Mutating an antibody against a PepSY domain protein

The target is a PepSY domain-containing protein from a Chloroflexota bacterium.

Target sequence: MLTVDEARNVAEVFLQDKYYNSKIHFLNNRLITRNNAQIYELHGAMNMRSHGVFDRFIIDKAANKYLFRIEIDAKEGYVVNYELT

Starting antibody Fv, numbered sequentially along each chain: VH: EVQLVESGGGLVQPGGSLRLSCAASGFNIRFYNMSWVRQAPGKGLEWVSLIRIVGNTYYADSVKGRFIISRDNSKNTLYLQMNSLRAEDTAVYYCARFKGDIGMDVWGQGTTVTVSS VL: DIQLTQSPSFLSASVGDRVTITCRASQGIDDDLAWYQQKPGKAPKLLIYGADKLESGVPSRFSGSGSGTEFKLTISSLQPEDFATYYCQQDDRGGKITFGQGTRLEIK

Folding the sequences together gives this model.
Amino acid sequence: MLTVDEARNVAEVFLQDKYYNSKIHFLNNRLITRNNAQIYELHGAMNMRSHGVFDRFIIDKAANKYLFRIEIDAKEGYVVNYELT
Amino acid sequence: EVQLVESGGGLVQPGGSLRLSCAASGFNIRFYNMSWVRQAPGKGLEWVSLIRIVGNTYYADSVKGRFIISRDNSKNTLYLQMNSLRAEDTAVYYCARFKGDIGMDVWGQGTTVTVSS
Amino acid sequence: DIQLTQSPSFLSASVGDRVTITCRASQGIDDDLAWYQQKPGKAPKLLIYGADKLESGVPSRFSGSGSGTEFKLTISSLQPEDFATYYCQQDDRGGKITFGQGTRLEIK
């Protein structure tokens, strides 16, 4: 079974692969049971920054901030589901 | 306690082969991007290879086609198969675990490979 | 490939000094930069990740800044245990990783 640190790392890598240049900040987590499977439900914030070439010309870097919820299978470590808001 | 321990280094002639191992404890390598980094005597750090969680592999141009990174998740062990070794491959070889996609937060103590006649 | 160039390559400083090491990338890398400390005969130790985030257990006198192509590592009040070689490192979005050439910090 994954530790919470392992689940966070899987989630971080997954989100960074999907969302270009994202910064991931975890806020909370819980272990839930669904259909006899244990799942880490992870919550956090994700910032997507502009491309670095012109980064010094961008004043409001918080414009692309999202909250995320992501579910990681606690046994096998695959992403079950995720949402951005 | 999270730990990485390299082994398999030694003296080998040019053109020879050597397989390095990196045993992990305190965490499961299956859930981390993993890397090999080398350092020639008196020189800086040089990235060698990366294996990602999903299994994709990447290599520095200097070793591509000669080195193969792999892992055995059942043994919690990372490997580097080094073929067609050259004198410039002489270095201390470190294995390292990534924190997300950026910084390597856990390193082994290294294993020394010497390629010499 | 992305090249990282550190400056200075060598720095002599006294205990208590404020020290700044610069890393310049040949292309924009946003904040995908890490800093490492390495002492002779030892493995590197992660200090800073994501350009400005302090790794757990690293003293607060270390800080990182920058984005894009120019990054700095600052030691606010140099301690005897800080004499070491420092490396910056980037993750090329294509899967290639590079290190700077290193900055050796010695006692003056």

All structures and binding outcomes here are computed predictions, and none has been tested by experiment.

Round 1 puts arginine in place of heavy-chain Phe31 and histidine in place of heavy-chain Tyr32, both in CDR-H1, and threonine in place of light-chain Asp30 in CDR-L1. Predicted affinity falls sharply. In the starting design, Phe31 rests against the target's Leu2, Glu6, Val10, Glu76 and Gly77, Tyr32 lies on target Glu6 and Asn9, and Asp30 hydrogen-bonds to target Asn21. The variant has no reliable pose, so its contacts cannot be read.

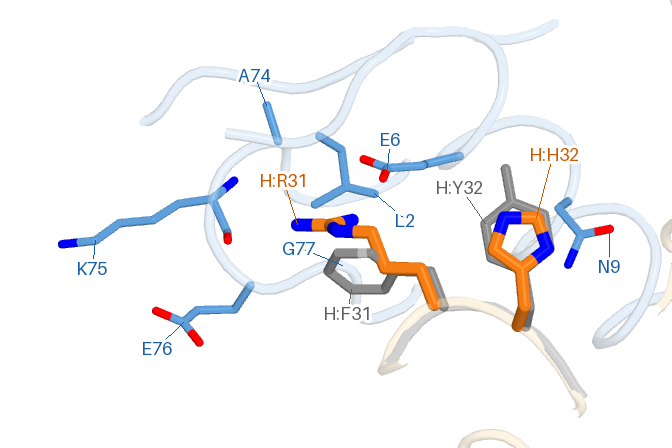
Arginine at heavy-chain 31 and histidine at 32, overlaid on the earlier pose near target Leu2, Glu6 and Asn9, with old side chains gray, new ones orange and target residues blue. Here and below, any dashes link polar atoms that lie close in one sampled model; a bond that most other predictions lack is treated as absent in the text.

Round 2 tries arginine in place of heavy-chain Phe31 alone. It ranks far worse than the start, again without a dependable pose, so this mutation is enough to do the damage. Although target Glu6 and Glu76 are acidic, the patch around Leu2 and Val10 probably suits a flat, nonpolar ring better than a charge.

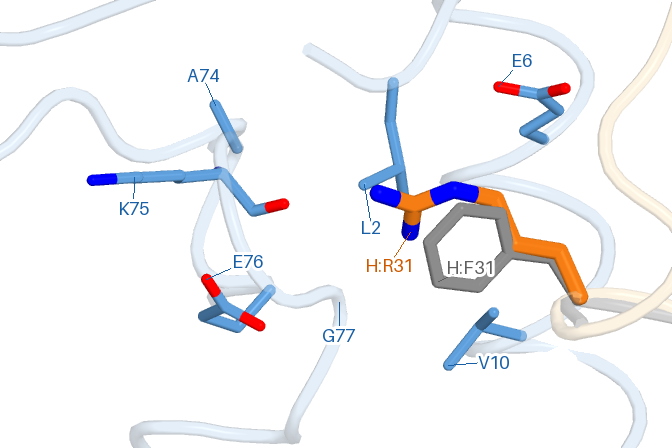
Arginine at heavy-chain 31, overlaid on the earlier pose near target Leu2, Glu6, Val10 and Glu76.

Round 3 makes three heavy-chain mutations: leucine in place of Ile53 and threonine in place of Val54 in CDR-H2, and leucine in place of Gly100 in CDR-H3. The design is predicted to bind better and becomes the running best. Gly100 offered only a backbone hydrogen bond to target Asn9, whereas Leu100 lies against Glu12, Val13 and Gln16 on the target's helix. Leu53 keeps the contact with target Val13 and adds Asn9, while Thr54 only grazes the surface. Heavy-chain Tyr32 and Lys99 also gain polar contacts with target Asp5. Covering more of the helix plausibly helps, though no single mutation can take the credit.

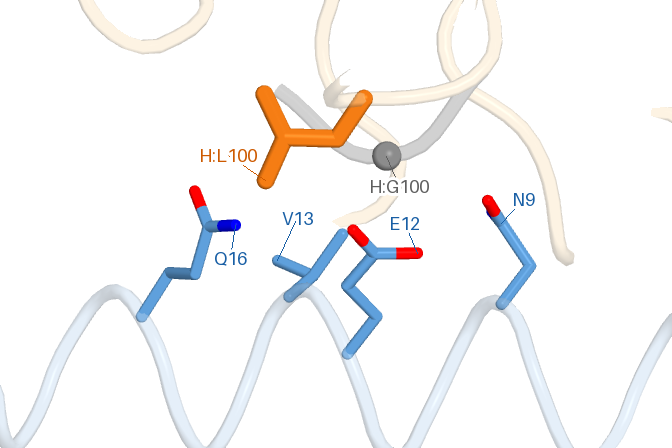
Leucine in place of heavy-chain Gly100, with target Asn9, Glu12, Val13 and Gln16.

In round 4, the heavy chain takes proline in place of Asn28 and aspartate in place of Arg30, both in CDR-H1, and methionine in place of Leu100. It ranks far below the running best, with no trustworthy pose. Asn28 had a backbone hydrogen bond to target Glu6, and Arg30 bonded to the backbone of target Glu76. Proline lacks a backbone NH and aspartate may be repelled by Glu76, but methionine's effect cannot be separated from theirs.

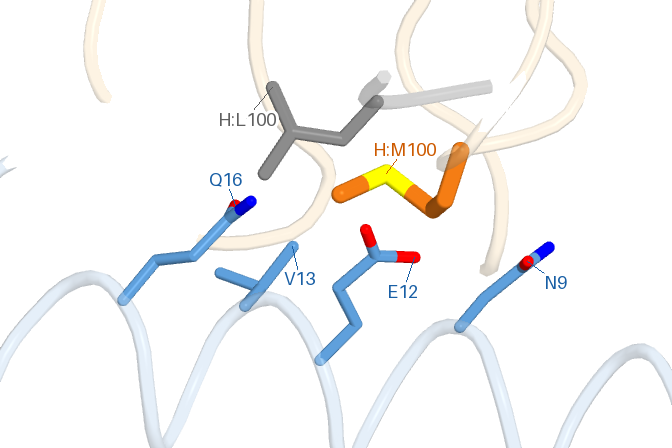
Methionine in place of heavy-chain Leu100, with target Glu12, Val13 and Gln16.

Round 5 tests tyrosine in place of Phe27 in CDR-H1, aspartate in place of Tyr32 and arginine in place of Leu100, all heavy-chain. Predicted affinity drops steeply, and the pose is uncertain. Phe27 hardly met the target, making the other two likelier causes: aspartate brings negative charge toward target Asp5 and Glu6, and arginine puts a charge where leucine covered target Val13.

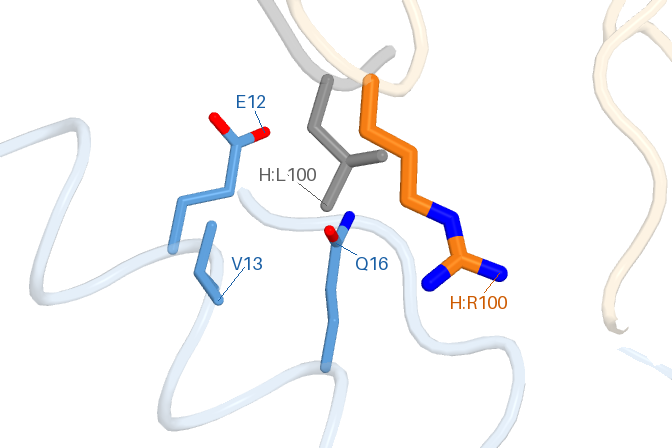
Arginine in place of heavy-chain Leu100, with target Glu12, Val13 and Gln16.

Round 6 stays in CDR-H1, with aspartate in place of heavy-chain Asn28, threonine in place of Phe31 and leucine in place of Asn33. This design is far inferior by the score. Asp28 and Thr31 retain their predecessors' contacts, and Leu33 settles on target Val13. However, heavy-chain Tyr32 loses target Asp5 and Glu6, and Leu53 loses Asn9. A smaller side chain at 31 and a new acid beside Glu6 may loosen the loop's fit.

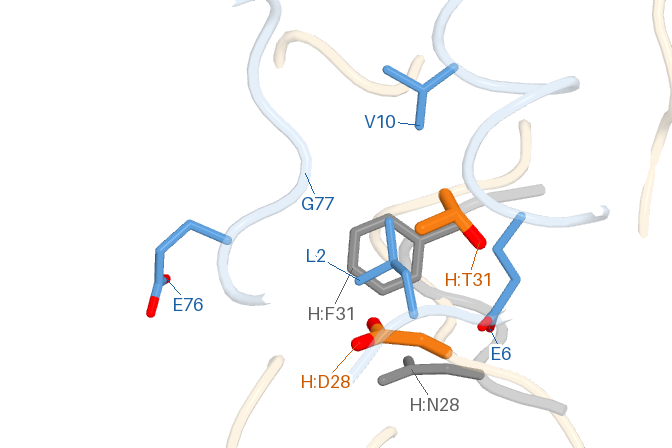
Threonine at heavy-chain 31 and aspartate at 28, with target Leu2, Glu6 and Val10.

Round 7 combines histidine in place of heavy-chain Asn28, tyrosine in place of light-chain Asp32 in CDR-L1, and lysine in place of light-chain Arg93 in CDR-L3. It ranks about level with the running best and is not kept. His28 adds hydrogen bonding and packing with target Glu6, and Lys93 sheds arginine's close approach to the like-charged target Arg49. But Tyr32 gives up salt bridges to target Lys23 and Arg49, and heavy-chain Asp101 loses Lys23 too. Gains and losses may cancel.

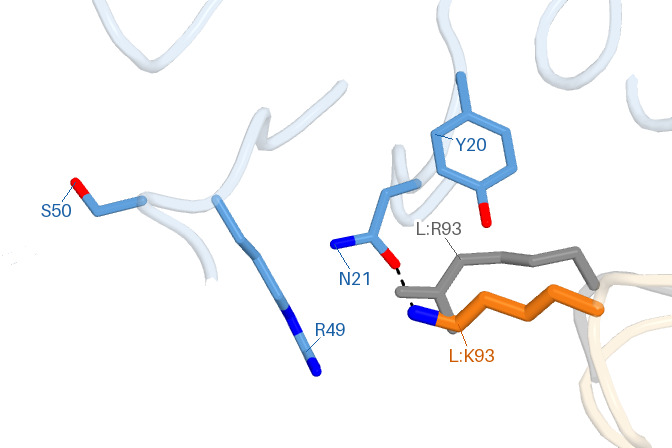
Lysine in place of light-chain Arg93, with target Tyr20, Asn21 and Arg49.

Round 8 brings asparagine in place of heavy-chain Leu53, glycine in place of heavy-chain Arg97 at the base of CDR-H3, and proline in place of light-chain Asp32. It is predicted to bind much worse and yields no firm pose. The mutations remove a nonpolar partner for target Val13 and an acid that paired with target Lys23 and Arg49. Arg97 had no stable target contact, but might support its loop.

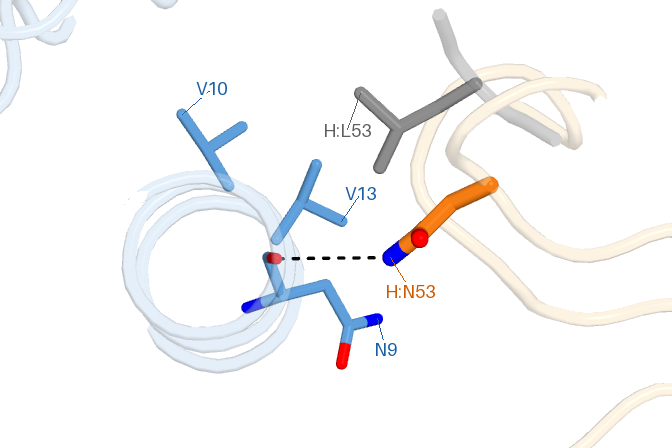
Asparagine in place of heavy-chain Leu53, with target Asn9, Val10 and Val13.

In round 9, isoleucine goes in place of heavy-chain Arg30 and methionine in place of heavy-chain Leu53. The pair ranks far worse, and the complex cannot be modelled with confidence. Isoleucine's side chain cannot reproduce arginine's hydrogen bond to target Glu76, and flexible methionine may sit less snugly on target Asn9 and Val13. Either could be responsible.

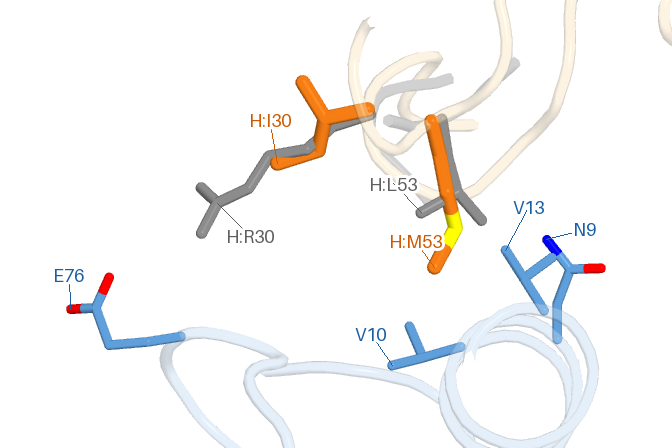
Methionine at heavy-chain 53 and isoleucine at 30, with target Asn9, Val13 and Glu76.

Round 10 puts tyrosine in place of heavy-chain Asp101 in CDR-H3 and methionine in place of light-chain Asp31 in CDR-L1. Predicted affinity falls. Both aspartates formed salt bridges with Lys23 on the target's strand. Tyr101 leans on target Gln16 and Lys23 but loses the hydrogen bond to Gln16, and Met31 finds no lasting partner. Light-chain Asp32 also lets go of target Arg49. Packing seems a poor substitute for charge pairing on this basic patch.

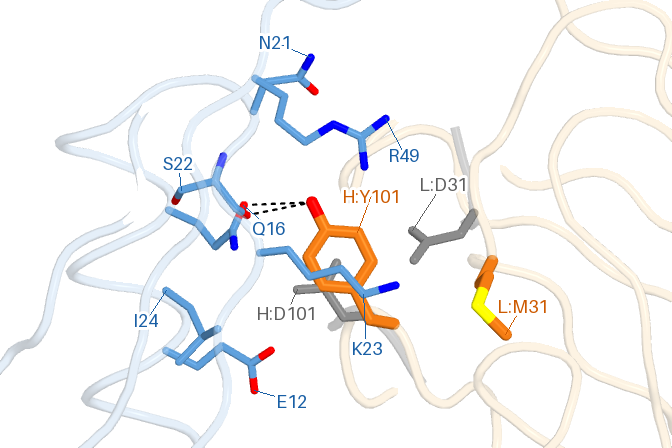
Tyrosine at heavy-chain 101 and methionine at light-chain 31, with target Gln16, Lys23 and Arg49.

Round 11 gives the heavy chain arginine in place of Tyr32, valine in place of Leu53 and serine in place of Arg97. The result is greatly inferior by the score, with no credible pose. Arginine might seem a match for target Asp5 and Glu6, but it removes the ring that lay on Glu6 and Asn9. Valine also has less reach toward the helix than leucine, and the individual effects remain unresolved.

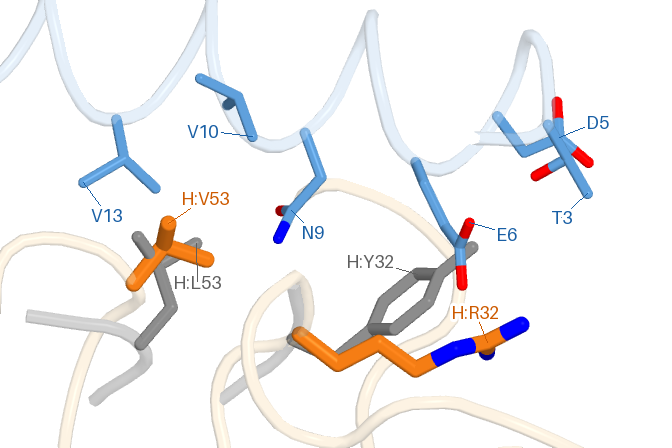
Arginine at heavy-chain 32 and valine at 53, with target Asp5, Glu6, Asn9 and Val13.

Round 12 tries serine in place of heavy-chain Asn28, isoleucine in place of heavy-chain Leu100 and phenylalanine in place of light-chain Asp32. It ranks worse. Ser28 preserves the backbone bond to target Glu6, while Ile100 keeps target Val13 and Gln16 but misses Glu12. Phe32 merely rests against target Lys23 and Arg49, and heavy-chain Asp101 loses its salt bridge to Lys23. The lost charge pairs probably contribute, with no new bond to offset them.

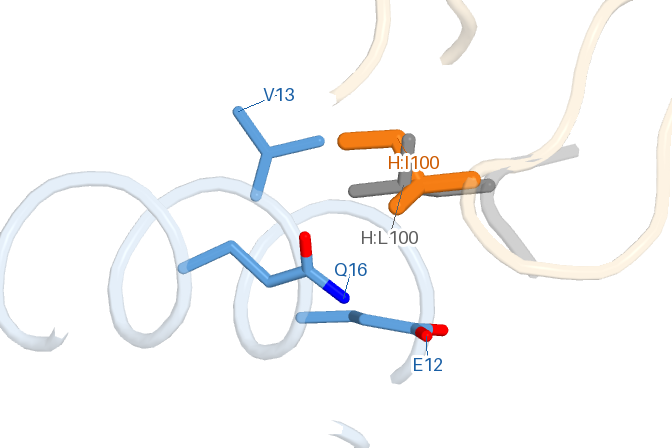
Isoleucine in place of heavy-chain Leu100, with target Glu12, Val13 and Gln16.

Round 13 pairs glutamate in place of heavy-chain Phe31 with tyrosine in place of light-chain Asp31. Predicted affinity plunges, and no convincing pose emerges. Glutamate would bring an acid onto target Leu2 and Val10, close to acidic Glu6, and tyrosine cannot keep the salt bridge to target Lys23.

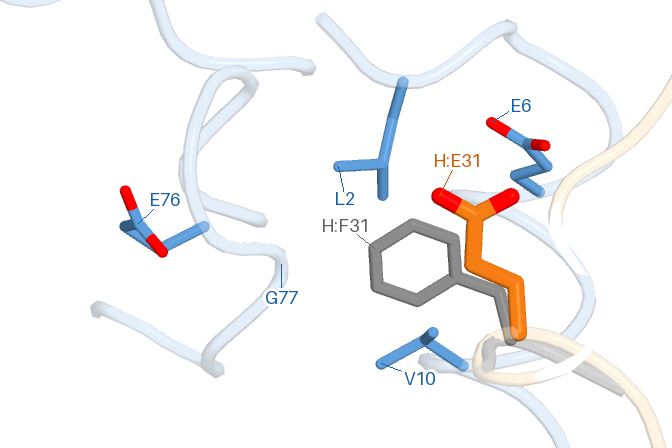
Glutamate at heavy-chain 31, overlaid on the earlier pose near target Leu2, Glu6, Val10 and Glu76.

Round 14 makes one mutation, glutamine in place of heavy-chain Asp101. It ranks better and becomes the running best. Aspartate paired with target Lys23 but sat close to the like-charged Glu12. Glutamine, neutral and longer, hydrogen-bonds to target Glu12, Gln16 and the backbone of Ile24, and still lies against Lys23. Light-chain Asp31 also gains a salt bridge to target Arg49. Between an acid and a base, an amide that both donates and accepts hydrogen bonds appears worth more than the salt bridge it gives up.

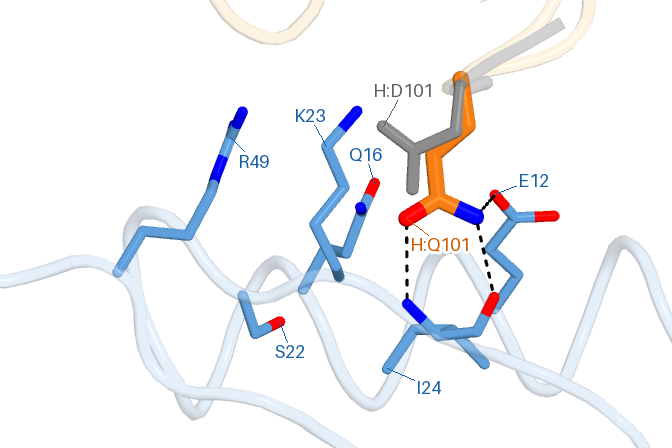
Glutamine in place of heavy-chain Asp101, with target Glu12, Gln16, Lys23 and Ile24.

Round 15 uses serine in place of heavy-chain Phe31, leucine in place of heavy-chain Tyr32 and isoleucine in place of light-chain Asp30. The design is predicted to bind far worse, and its placement is unreliable. Asp30 only brushed the target, so the lost rings are the stronger suspects. Serine is too small to cover target Leu2 and Val10 as phenylalanine does, and leucine has no hydroxyl for target Asp5.

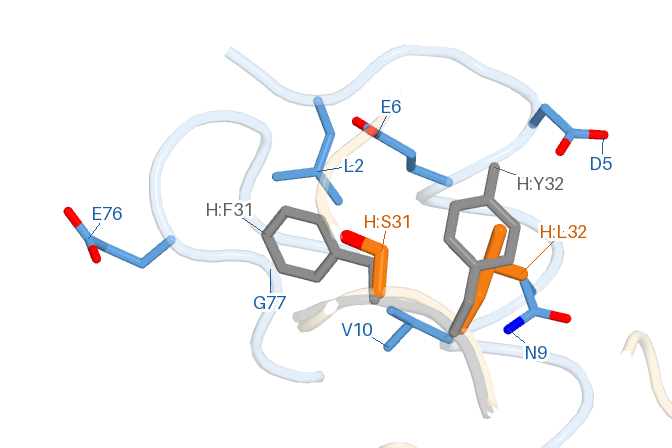
Serine at heavy-chain 31 and leucine at 32, overlaid on the earlier pose near target Leu2, Asp5, Glu6 and Val10.

Round 16 puts leucine in place of heavy-chain Asn33 and histidine in place of light-chain Asp91 in CDR-L3. The design is superior by the score, and both mutations join the running best. Leu33 only skims target Val13, much as asparagine did, and position 91 has no consistent target contact before or after. Heavy-chain Gln101 gains a backbone hydrogen bond to target Glu12, but the contacts do little to explain the improvement. Leu33 also appeared in round 6, which suggests that the loss there came from its companions.

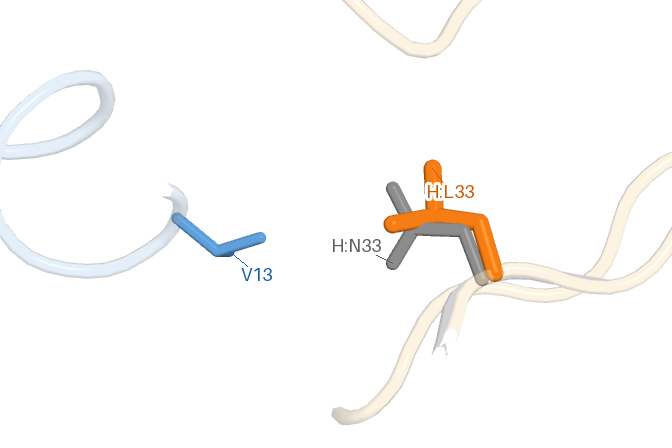
Leucine in place of heavy-chain Asn33, with target Val13.

Round 17 tests glutamine in place of heavy-chain Tyr58 in CDR-H2. Predicted affinity holds about steady, and the running best stays. Neither side chain engages the target, which fits the outcome, although heavy-chain Gln101 drops a hydrogen bond to target Glu12.

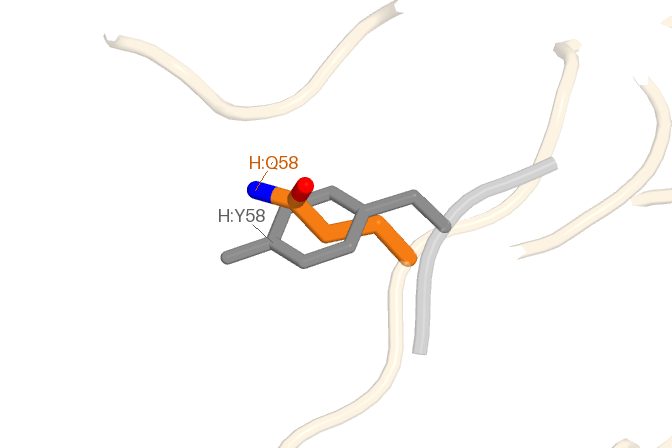
Glutamine in place of heavy-chain Tyr58, with no target residue close enough to draw.

Round 18 puts aspartate in place of heavy-chain Gln101 and asparagine in place of light-chain Lys53 in CDR-L2. It ranks far worse. Asp101 keeps a hydrogen bond to target Gln16 but loses those to Glu12 and Ile24, and again sets its charge near Glu12. Light-chain position 53 stays out of regular contact with the target. Together with round 14, this points to the aspartate as the likely cause.

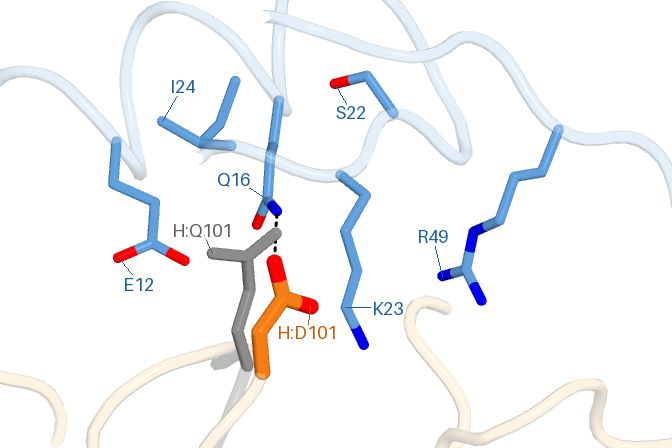
Aspartate in place of heavy-chain Gln101, with target Glu12, Gln16, Lys23 and Ile24.

The best design overall comes from round 16. It carries heavy-chain Leu33, Leu53, Thr54, Leu100 and Gln101 with light-chain His91, has a confidently modelled interface, and ranks far better than the start.

Final sequence: VH: EVQLVESGGGLVQPGGSLRLSCAASGFNIRFYLMSWVRQAPGKGLEWVSLIRLTGNTYYADSVKGRFIISRDNSKNTLYLQMNSLRAEDTAVYYCARFKLQIGMDVWGQGTTVTVSS VL: DIQLTQSPSFLSASVGDRVTITCRASQGIDDDLAWYQQKPGKAPKLLIYGADKLESGVPSRFSGSGSGTEFKLTISSLQPEDFATYYCQQHDRGGKITFGQGTRLEIK

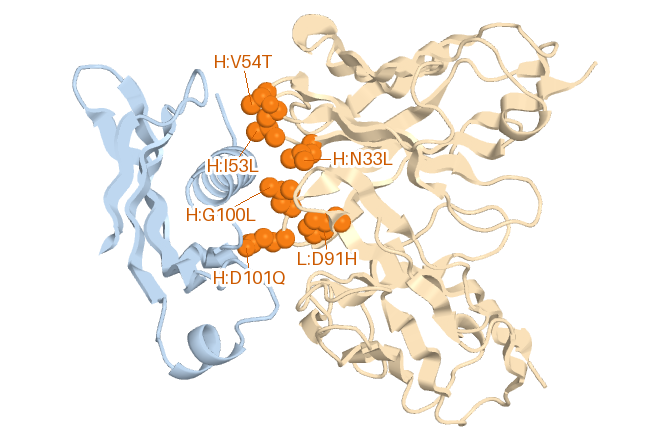
The final complex, with the target pale blue, the binder pale orange and side chains that differ from the start as orange spheres.

On the heavy chain, the predictions favor an aromatic ring at 31 over target Leu2 and Val10, and a tyrosine at 32 that lies on the helix and bonds to target Asp5. They favor leucines at 53 and 100 around target Val13, and a neutral amide at 101 linking target Glu12 and Gln16 to the backbone of Ile24. Heavy-chain Arg30, Arg52 and Lys99 supply positive charge for target Glu76, Asp17 and Asp5 respectively, although the last two pairings are never tested by mutation. On the light chain, aspartates at 30, 31 and 32 complement the basic patch of target Lys23 and Arg49.

The predictions argue most directly against arginine at heavy-chain 31 and aspartate at heavy-chain 101. With less certainty, since these mutations come in groups, they also disfavor other replacements for heavy-chain Phe31, Tyr32 and Arg30, polar or charged side chains at heavy-chain 53 and 100, and trading away the light chain's Asp31 and Asp32.